User: What surface does this nanobody cover on the immunity protein Imm1 from Micromonosporaceae?

Target: MTLWLCDYHGHPYALSDPEEAGRRFDEQVRAVMPHGGRGQTLTVGPAGQPVLRVDVDIDADRAAVRWLPDNSYATTPEAADTGITVYESADVGLVEIPTALVGLDTATARGLVMEYVATAQRPAGVSWIRQA

Starting nanobody: EVQLQASGGGLVQPGGSLRLSCAASGILSDFDHVSWYRQAPGKQREVVATILNDGTTLYQDSVEGRFTISRDMAKNTVYLQMNSLKPEDTAVYFCNAFREKPDPRHYWGQGTQVTVSS

Here is the predicted structure of the unmutated complex.
Amino acid sequence: MTLWLCDYHGHPYALSDPEEAGRRFDEQVRAVMPHGGRGQTLTVGPAGQPVLRVDVDIDADRAAVRWLPDNSYATTPEAADTGITVYESADVGLVEIPTALVGLDTATARGLVMEYVATAQRPAGVSWIRQA
Amino acid sequence: EVQLQASGGGLVQPGGSLRLSCAASGILSDFDHVSWYRQAPGKQREVVATILNDGTTLYQDSVEGRFTISRDMAKNTVYLQMNSLKPEDTAVYFCNAFREKPDPRHYWGQGTQVTVSS
């Protein structure tokens, strides 16, 4: 099954393996968004079917990773000191991600993307919280 | 300086219930969110439940359906009702409150021990 990473315009990049997912993630998070910052939303999943949502700002070194099938968020032991603003899409524009939901650093988010591409399952190496 | 005091831990049998309280010395509405964390021996601490300023509640998978986070704004207190307790819930439980303004800051309470064993 081919998985795709999509940027804020919905431009898809095919991911053949977890290492390519890591390289594509690294390239994409460096891109400057229309607002002049690097806060952005990425999705990963089958063609046209996003499953993992990543809200990431490499300058803040913070991310939120969301499992879209149940709207759960990955968590870590660390508590974030700030939220992030991301450019979600051309239609929505800027979105504020609250501090409670942005507890990951960029490296952890990268690793969760690679794990998802490797397994096609919700990453198991972290805890997840969701609205009941 | 805001102080958080967690209480309500204890020893219970599997299937039992406990209610944890986190009393804040400041005004609870000033916080952007309040969370309960737990840390079991030899493990990293983990978030268990969060209540956002708008009242939205979020729960870790392992406690969803069994634990309920709530707050009493008049008492400046956040609660964690823990039902159907299991041995794997054994941990020290901590409350954490986050206030973004004027400067972003986390406040941590002292932990309260919860032990679930037969």
């Amino acid at each position: 099954m081919t998985l795709w990473l999509c940027d804020y315009h919905g431009h898809p990049y095919a991911l053949s393996d977890p290492e390519e997912a890591g390289r594509r993630f690294d390239e994409q998070v460096r891109a400057v968004m229309p607002h002049g910052g690097r806060g952005q939303t990425l999705t990963v999943g089958p063609a046209g079917q996003p499953v993992l949502r990543v809200d990431v700002d490499i300058d803040a070194d913070r991310a939120a990773v969301r499992w879209l099938p149940d709207n759960s968020y990955a968590t870590t032991p660390e508590a974030a000191d700030t939220g992030i603003t991301v450019y979600e899409s051309a239609d929505v524009g800027l979105v504020e991600i609250p501090t409670a939901l942005v507890g990951l650093d960029t490296a952890t988010a990268r690793g969760l993307v690679m794990e998802y591409v490797a397994t096609a399952q919700r990453p198991a190496g972290v805890s997840w919280i969701r609205q009941a | 300086e805001v102080q958080l005091q967690a209480s309500g831990g204890g020893l219970v049998q599997p299937g039992g219930s406990l209610r944890l309280s986190c009393a804040a010395s400041g005004i609870l509405s000033d916080f952007d969110h309040v969370s309960w964390y737990r840390q079991a021996p030899g493990k990293q601490r983990e978030v268990v439940a969060t209540i956002l300023n708008d009242g939205t509640t979020l729960y870790q998978d392992s406690v969803e359906g069994r634990f309920t986070i709530s707050r009493d704004m008049a008492k400046n207190t956040v609660y964690l009702q823990m039902n159907s307790l299991k041995p794997e819930d054994t941990a020290v439980y901590f409350c954490n409150a986050f206030r973004e303004k004027p400067d972003p800051r986390h406040y941590w309470g002292q932990g309260t021990q919860v032990t679930v064993s037969s």

Model: It covers the target's C-terminal strand, a short helix around Ala100, and a strand and loop running from Tyr73 to Thr82. Numbering is sequential along each chain, not by an antibody scheme. All structures and outcomes here are model predictions, plausible but untested by experiment.

User: Take the starting nanobody as the reference, the best design so far. Its CDR2 Leu58 lies against target Ile129, Arg130 and Gln131, and its CDR3 His106 meets target Ala79 and hydrogen-bonds to Ala80's backbone. What happens with Leu58 to Val and His106 to Ala?

Model: The modelled interface deteriorates sharply, leaving no reliable pose. Both side chains shrink, so either could lose its reach.

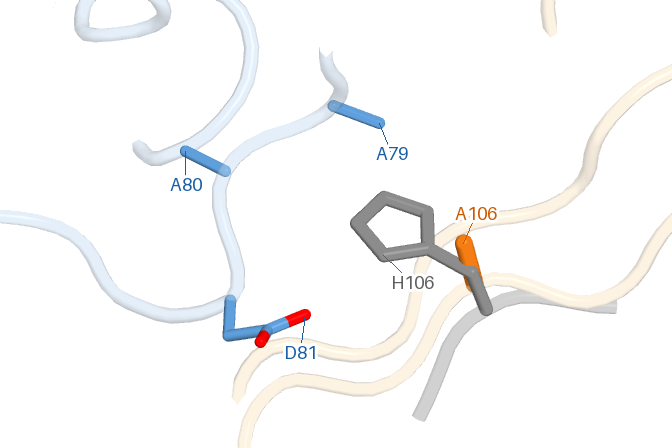
His106 to Ala, overlaid on the reference pose near Ala79, Ala80 and Asp81, with the old side chain gray, the new orange and target residues blue. These views use one predicted model apiece and draw its polar contacts as dashes; the description keeps to bonds found in a majority of the models.

User: In CDR1, His33 rests on target Thr99 and Ala100. What about His33 to Val with Leu58 to Gln?

Model: Again the modelled interface deteriorates badly, and the binder's placement is uncertain. Polar Gln may suit target Ile129 poorly, but Val33 could also be responsible.

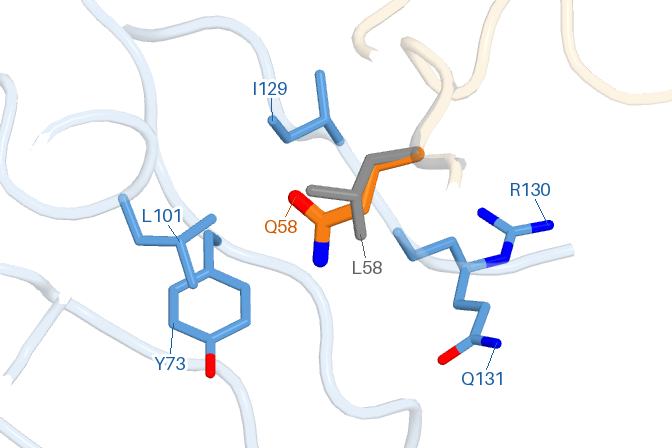
Leu58 to Gln, overlaid on the reference pose near Ile129, Arg130 and Gln131.

User: In CDR2, Thr57 grazes the target's C-terminus, while Tyr59 touches target Ala132 and pairs backbones with Arg130. And Thr57 to Asn with Tyr59 to His?

Model: The modelled interface holds level, so the reference stays. Asn57 pairs backbones with Ala132, and His59 keeps Tyr's contacts while adding a hydrogen bond to Arg130's backbone. Backbone pairing probably tolerates different side chains.

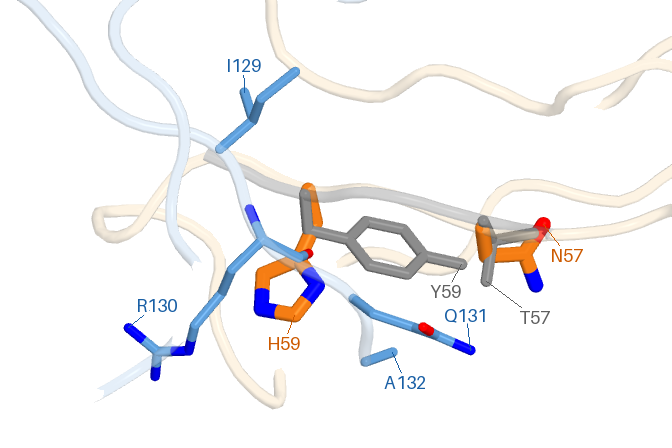
Thr57 to Asn and Tyr59 to His beside Arg130 and Ala132.

User: What does Leu58 to Phe do alone, against that same target strand?

Model: The modelled interface deteriorates. The ring reaches target Tyr73 and Leu101, but binder Asp61 loses its salt bridge to Arg130, which may outweigh the extra packing.

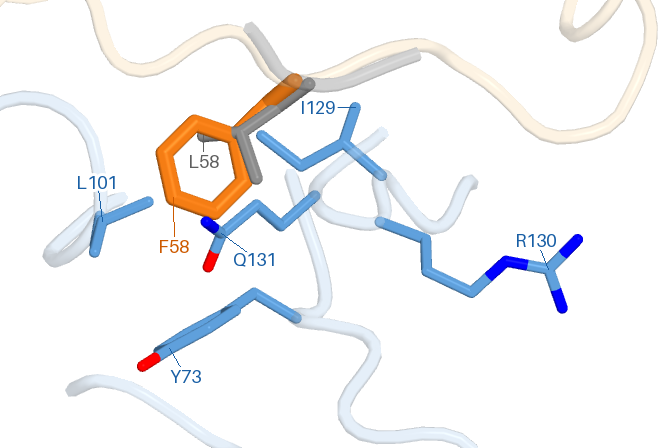
Leu58 to Phe among Tyr73, Leu101 and Ile129.

User: CDR3 Phe98 lies against target Asp81 and Thr99. How does Phe98 to Asn fare with Tyr59 to Arg?

Model: The modelled interface is essentially unchanged. Arg59 keeps the backbone pairing, and Asn98 hydrogen-bonds to Thr99 and the backbone of Ala80 and Asp81. Binder Glu64 loses its salt bridge to Arg130, so gains and losses may cancel.

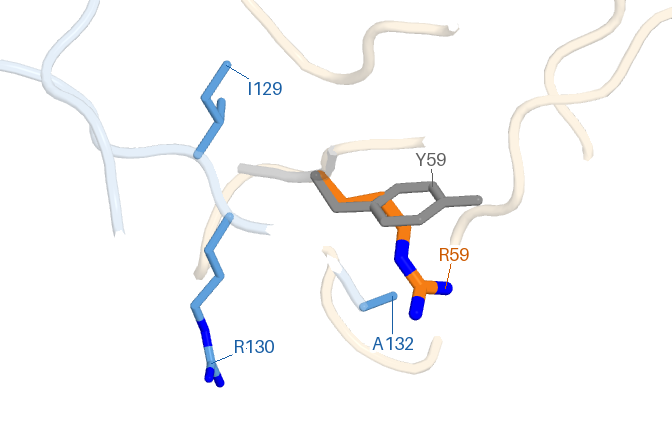
Tyr59 to Arg beside Arg130 and Ala132.

User: Thr50, in CDR2, only brushes target Ala100. What about Thr50 to Leu?

Model: The modelled interface improves, and this mutant becomes the reference. Leu50 reaches target Ile129, probably because a longer, nonpolar side chain suits that hydrophobic surface.

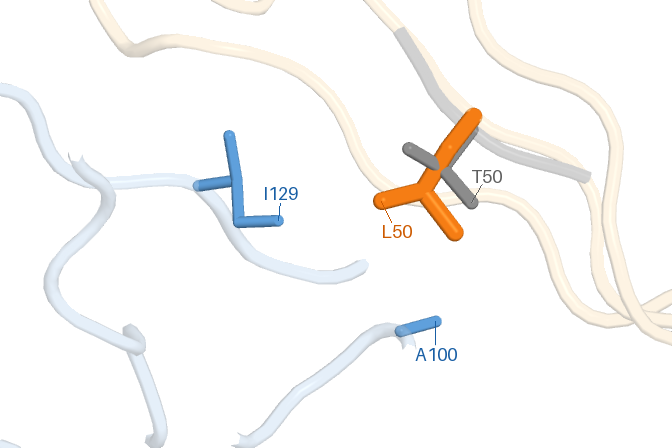
Thr50 to Leu near Ala100 and Ile129.

User: Now His33 touches target Ala100, and Leu58 touches target Tyr73, Ile129 and Arg130. What of His33 to Tyr with Leu58 to Phe?

Model: Together they improve the modelled interface and are carried forward. Tyr33 covers Thr99 and Ala100, while Phe58 adds Leu101 and Gln131. Since Phe58 was unfavorable earlier, its value may depend on Leu50 or Tyr33.

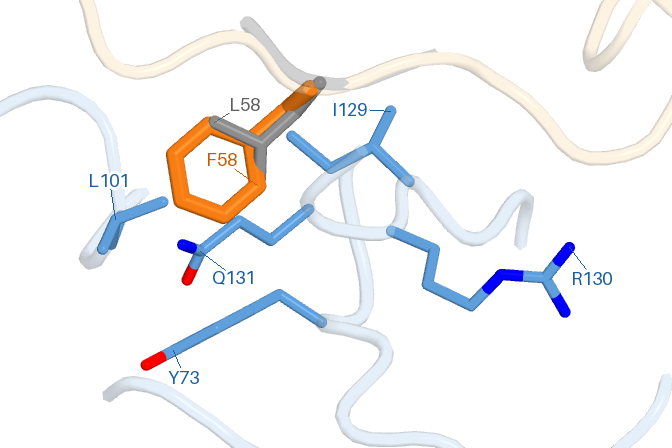
Leu58 to Phe among Tyr73, Leu101 and Ile129.

User: From those contacts, where do Tyr33 to Trp and Phe58 to Ile lead?

Model: To a steep deterioration of the modelled interface, with no dependable pose. Trp may crowd the helix, or branched Ile may fit the strand poorly.

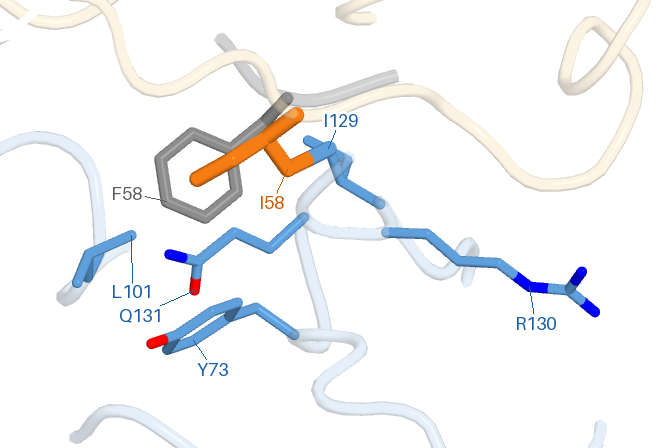
Phe58 to Ile near Tyr73, Leu101 and Ile129.

User: Leu50 now contacts both target Ala100 and Ile129. And Leu50 to Val?

Model: The modelled interface stays about the same, and Leu remains. Val only skims both residues, so close packing here seems dispensable in this reference.

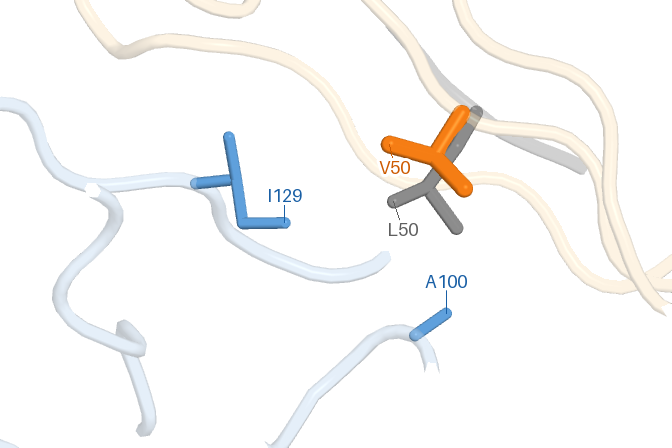
Leu50 to Val near Ala100 and Ile129.

User: What about Phe98 to Leu, replacing the ring against target Asp81 and Thr99?

Model: It makes little difference to the modelled interface, so Phe stays. Leu98 keeps Thr99, while binder Pro104 meets Asp81 and binder Glu100 hydrogen-bonds to Thr99, perhaps compensating.

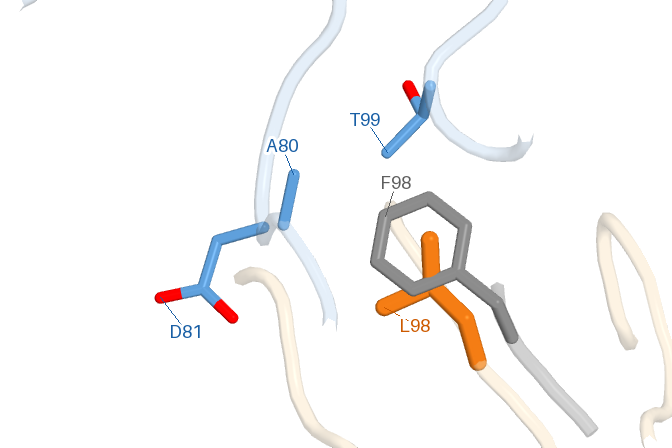
Phe98 to Leu near Asp81 and Thr99.

User: Both Leu50 and Phe58 touch target Ile129. What follows from Leu50 to Ser and Phe58 to Pro?

Model: The modelled interface deteriorates severely, and no trustworthy pose emerges. Both swaps remove hydrophobic bulk, and Pro could also distort the binder's strand.

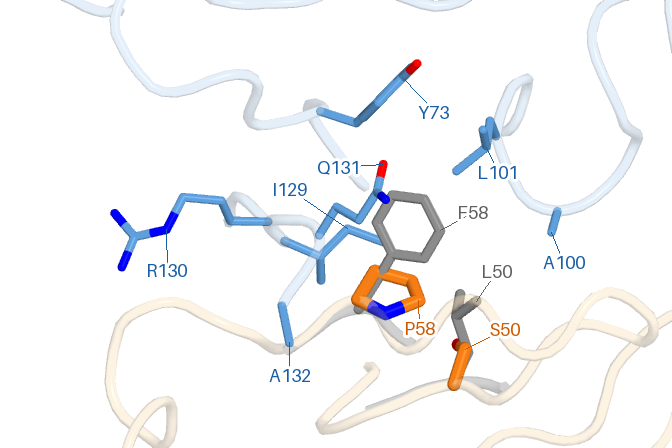
Leu50 to Ser and Phe58 to Pro, overlaid on the reference pose near Ala100 and Ile129.

User: CDR2 Leu52 grazes target Ala100, and CDR3 Pro104 grazes target Asp81. How about Leu52 to Trp with Pro104 to Leu?

Model: The modelled interface deteriorates greatly, without a convincing pose. Such light contacts don't explain it, though Trp may be too bulky beside the helix.

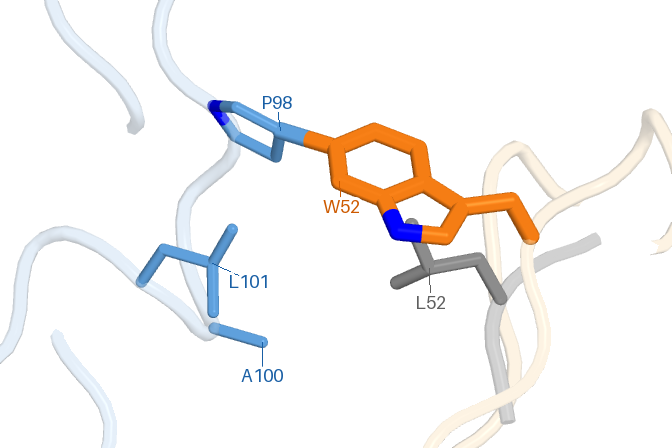
Leu52 to Trp near Pro98, Ala100 and Leu101.

User: His106 still touches target Ala79 and bonds to Ala80's backbone. What happens with His106 to Asn and Pro104 to Arg?

Model: The modelled interface improves, giving a new reference. Asn106 preserves both contacts, Arg104 merely brushes target Asp81 and Thr82, and binder Tyr33 now reaches Ala80. The loop may sit better, but neither swap can be credited alone.

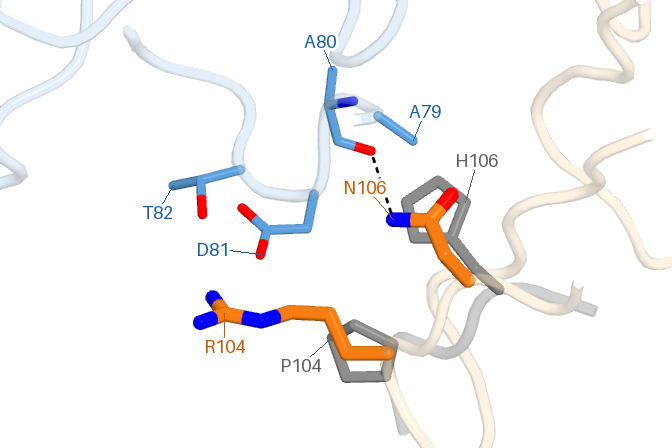
His106 to Asn and Pro104 to Arg beside the loop from Ala79 to Thr82.

User: Phe58 lies among target Tyr73, Leu101 and Ile129. What does Phe58 to Ser do?

Model: That single swap makes the modelled interface deteriorate drastically, leaving the pose unresolved. Small, polar Ser probably cannot cover this hydrophobic patch.

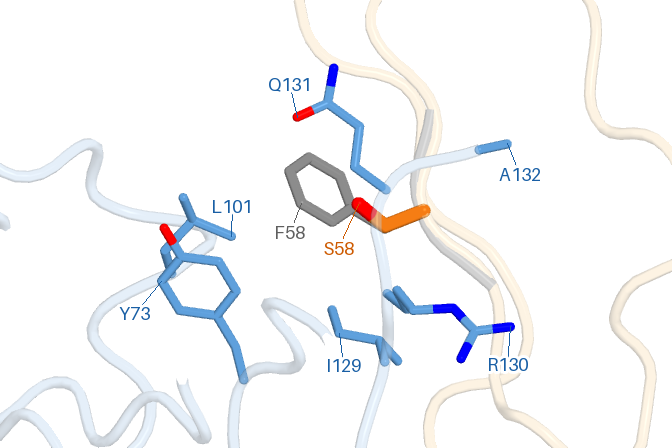
Phe58 to Ser, overlaid on the reference pose near Tyr73, Leu101 and Ile129.

User: Thr57 now pairs backbones with target Ala132. And Thr57 to Gly with Phe58 to Glu?

Model: The deterioration of the modelled interface is large, and the binder has no settled placement. Glu would put charge on the hydrophobic patch, and Gly may loosen the strand.

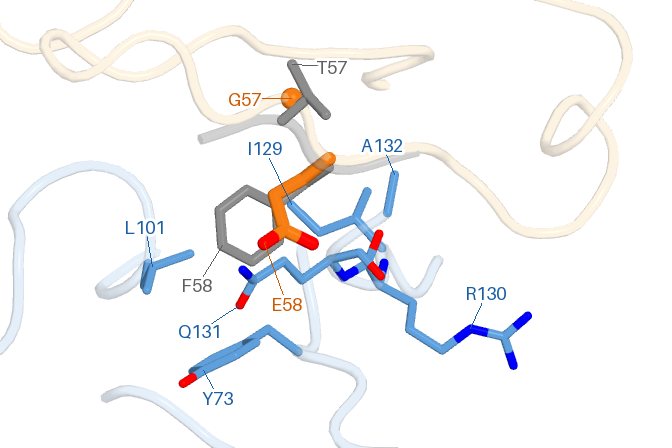
Thr57 to Gly and Phe58 to Glu, overlaid on the reference pose near Ile129 and Ala132.

User: Tyr33 spans target Ala80, Thr99 and Ala100, and both it and Asn106 bond to Ala80's backbone. What about Tyr33 to His with Asn106 to His?

Model: The modelled interface deteriorates, so the reference stands. His106 retains its bond, but His33 touches only Ala100, and binder Tyr37 and Trp108 leave target Ala79. A weaker predicted grip on that loop is a plausible cause.

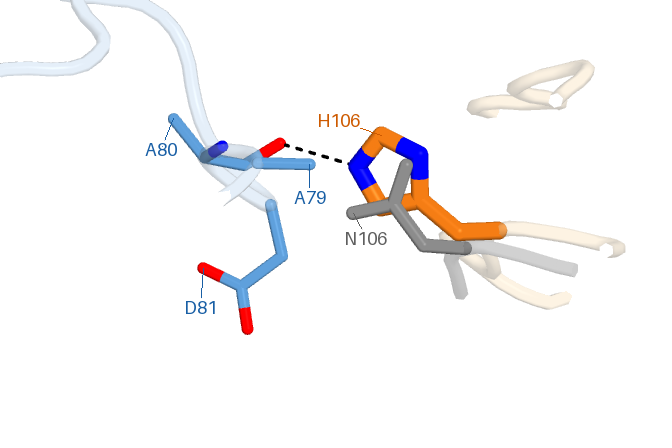
Asn106 to His beside Ala79, Ala80 and Asp81.

User: Which design comes out best overall?

Model: The mutant combining His33 to Tyr, Thr50 to Leu, Leu58 to Phe, Pro104 to Arg and His106 to Asn. Its modelled interface is confidently placed and improves greatly on the start.

Final nanobody: EVQLQASGGGLVQPGGSLRLSCAASGILSDFDYVSWYRQAPGKQREVVALILNDGTTFYQDSVEGRFTISRDMAKNTVYLQMNSLKPEDTAVYFCNAFREKPDRRNYWGQGTQVTVSS

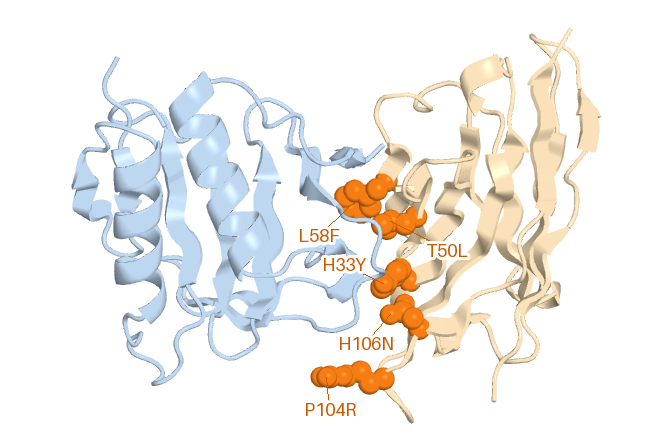
The final complex, with the target pale blue, the binder pale orange and side chains that differ from the start as orange spheres.

User: So what does this target want from a binder?

Model: The predictions favor a large hydrophobic side chain at binder position 58, over target Tyr73, Leu101 and Ile129. Phe works there alongside Tyr33 and a nonpolar Leu or Val at 50. They also favor Tyr33 bridging the helix and loop, and a hydrogen-bonding residue at 106 for Ala80's backbone, with Asn106 and Arg104 supported as a pair.

Binder positions 57 and 59 pair with the target's strand through their backbones and accept some variation, as does the side chain at 98. Binder Asp61 and Glu64 supply acidic partners for target Arg122 and Arg130.

Avoid small or polar residues at 58. Val, Ile or Pro there, Val or Trp at 33, and Trp52 with Leu104 are also suspect, though each appears only in a double swap.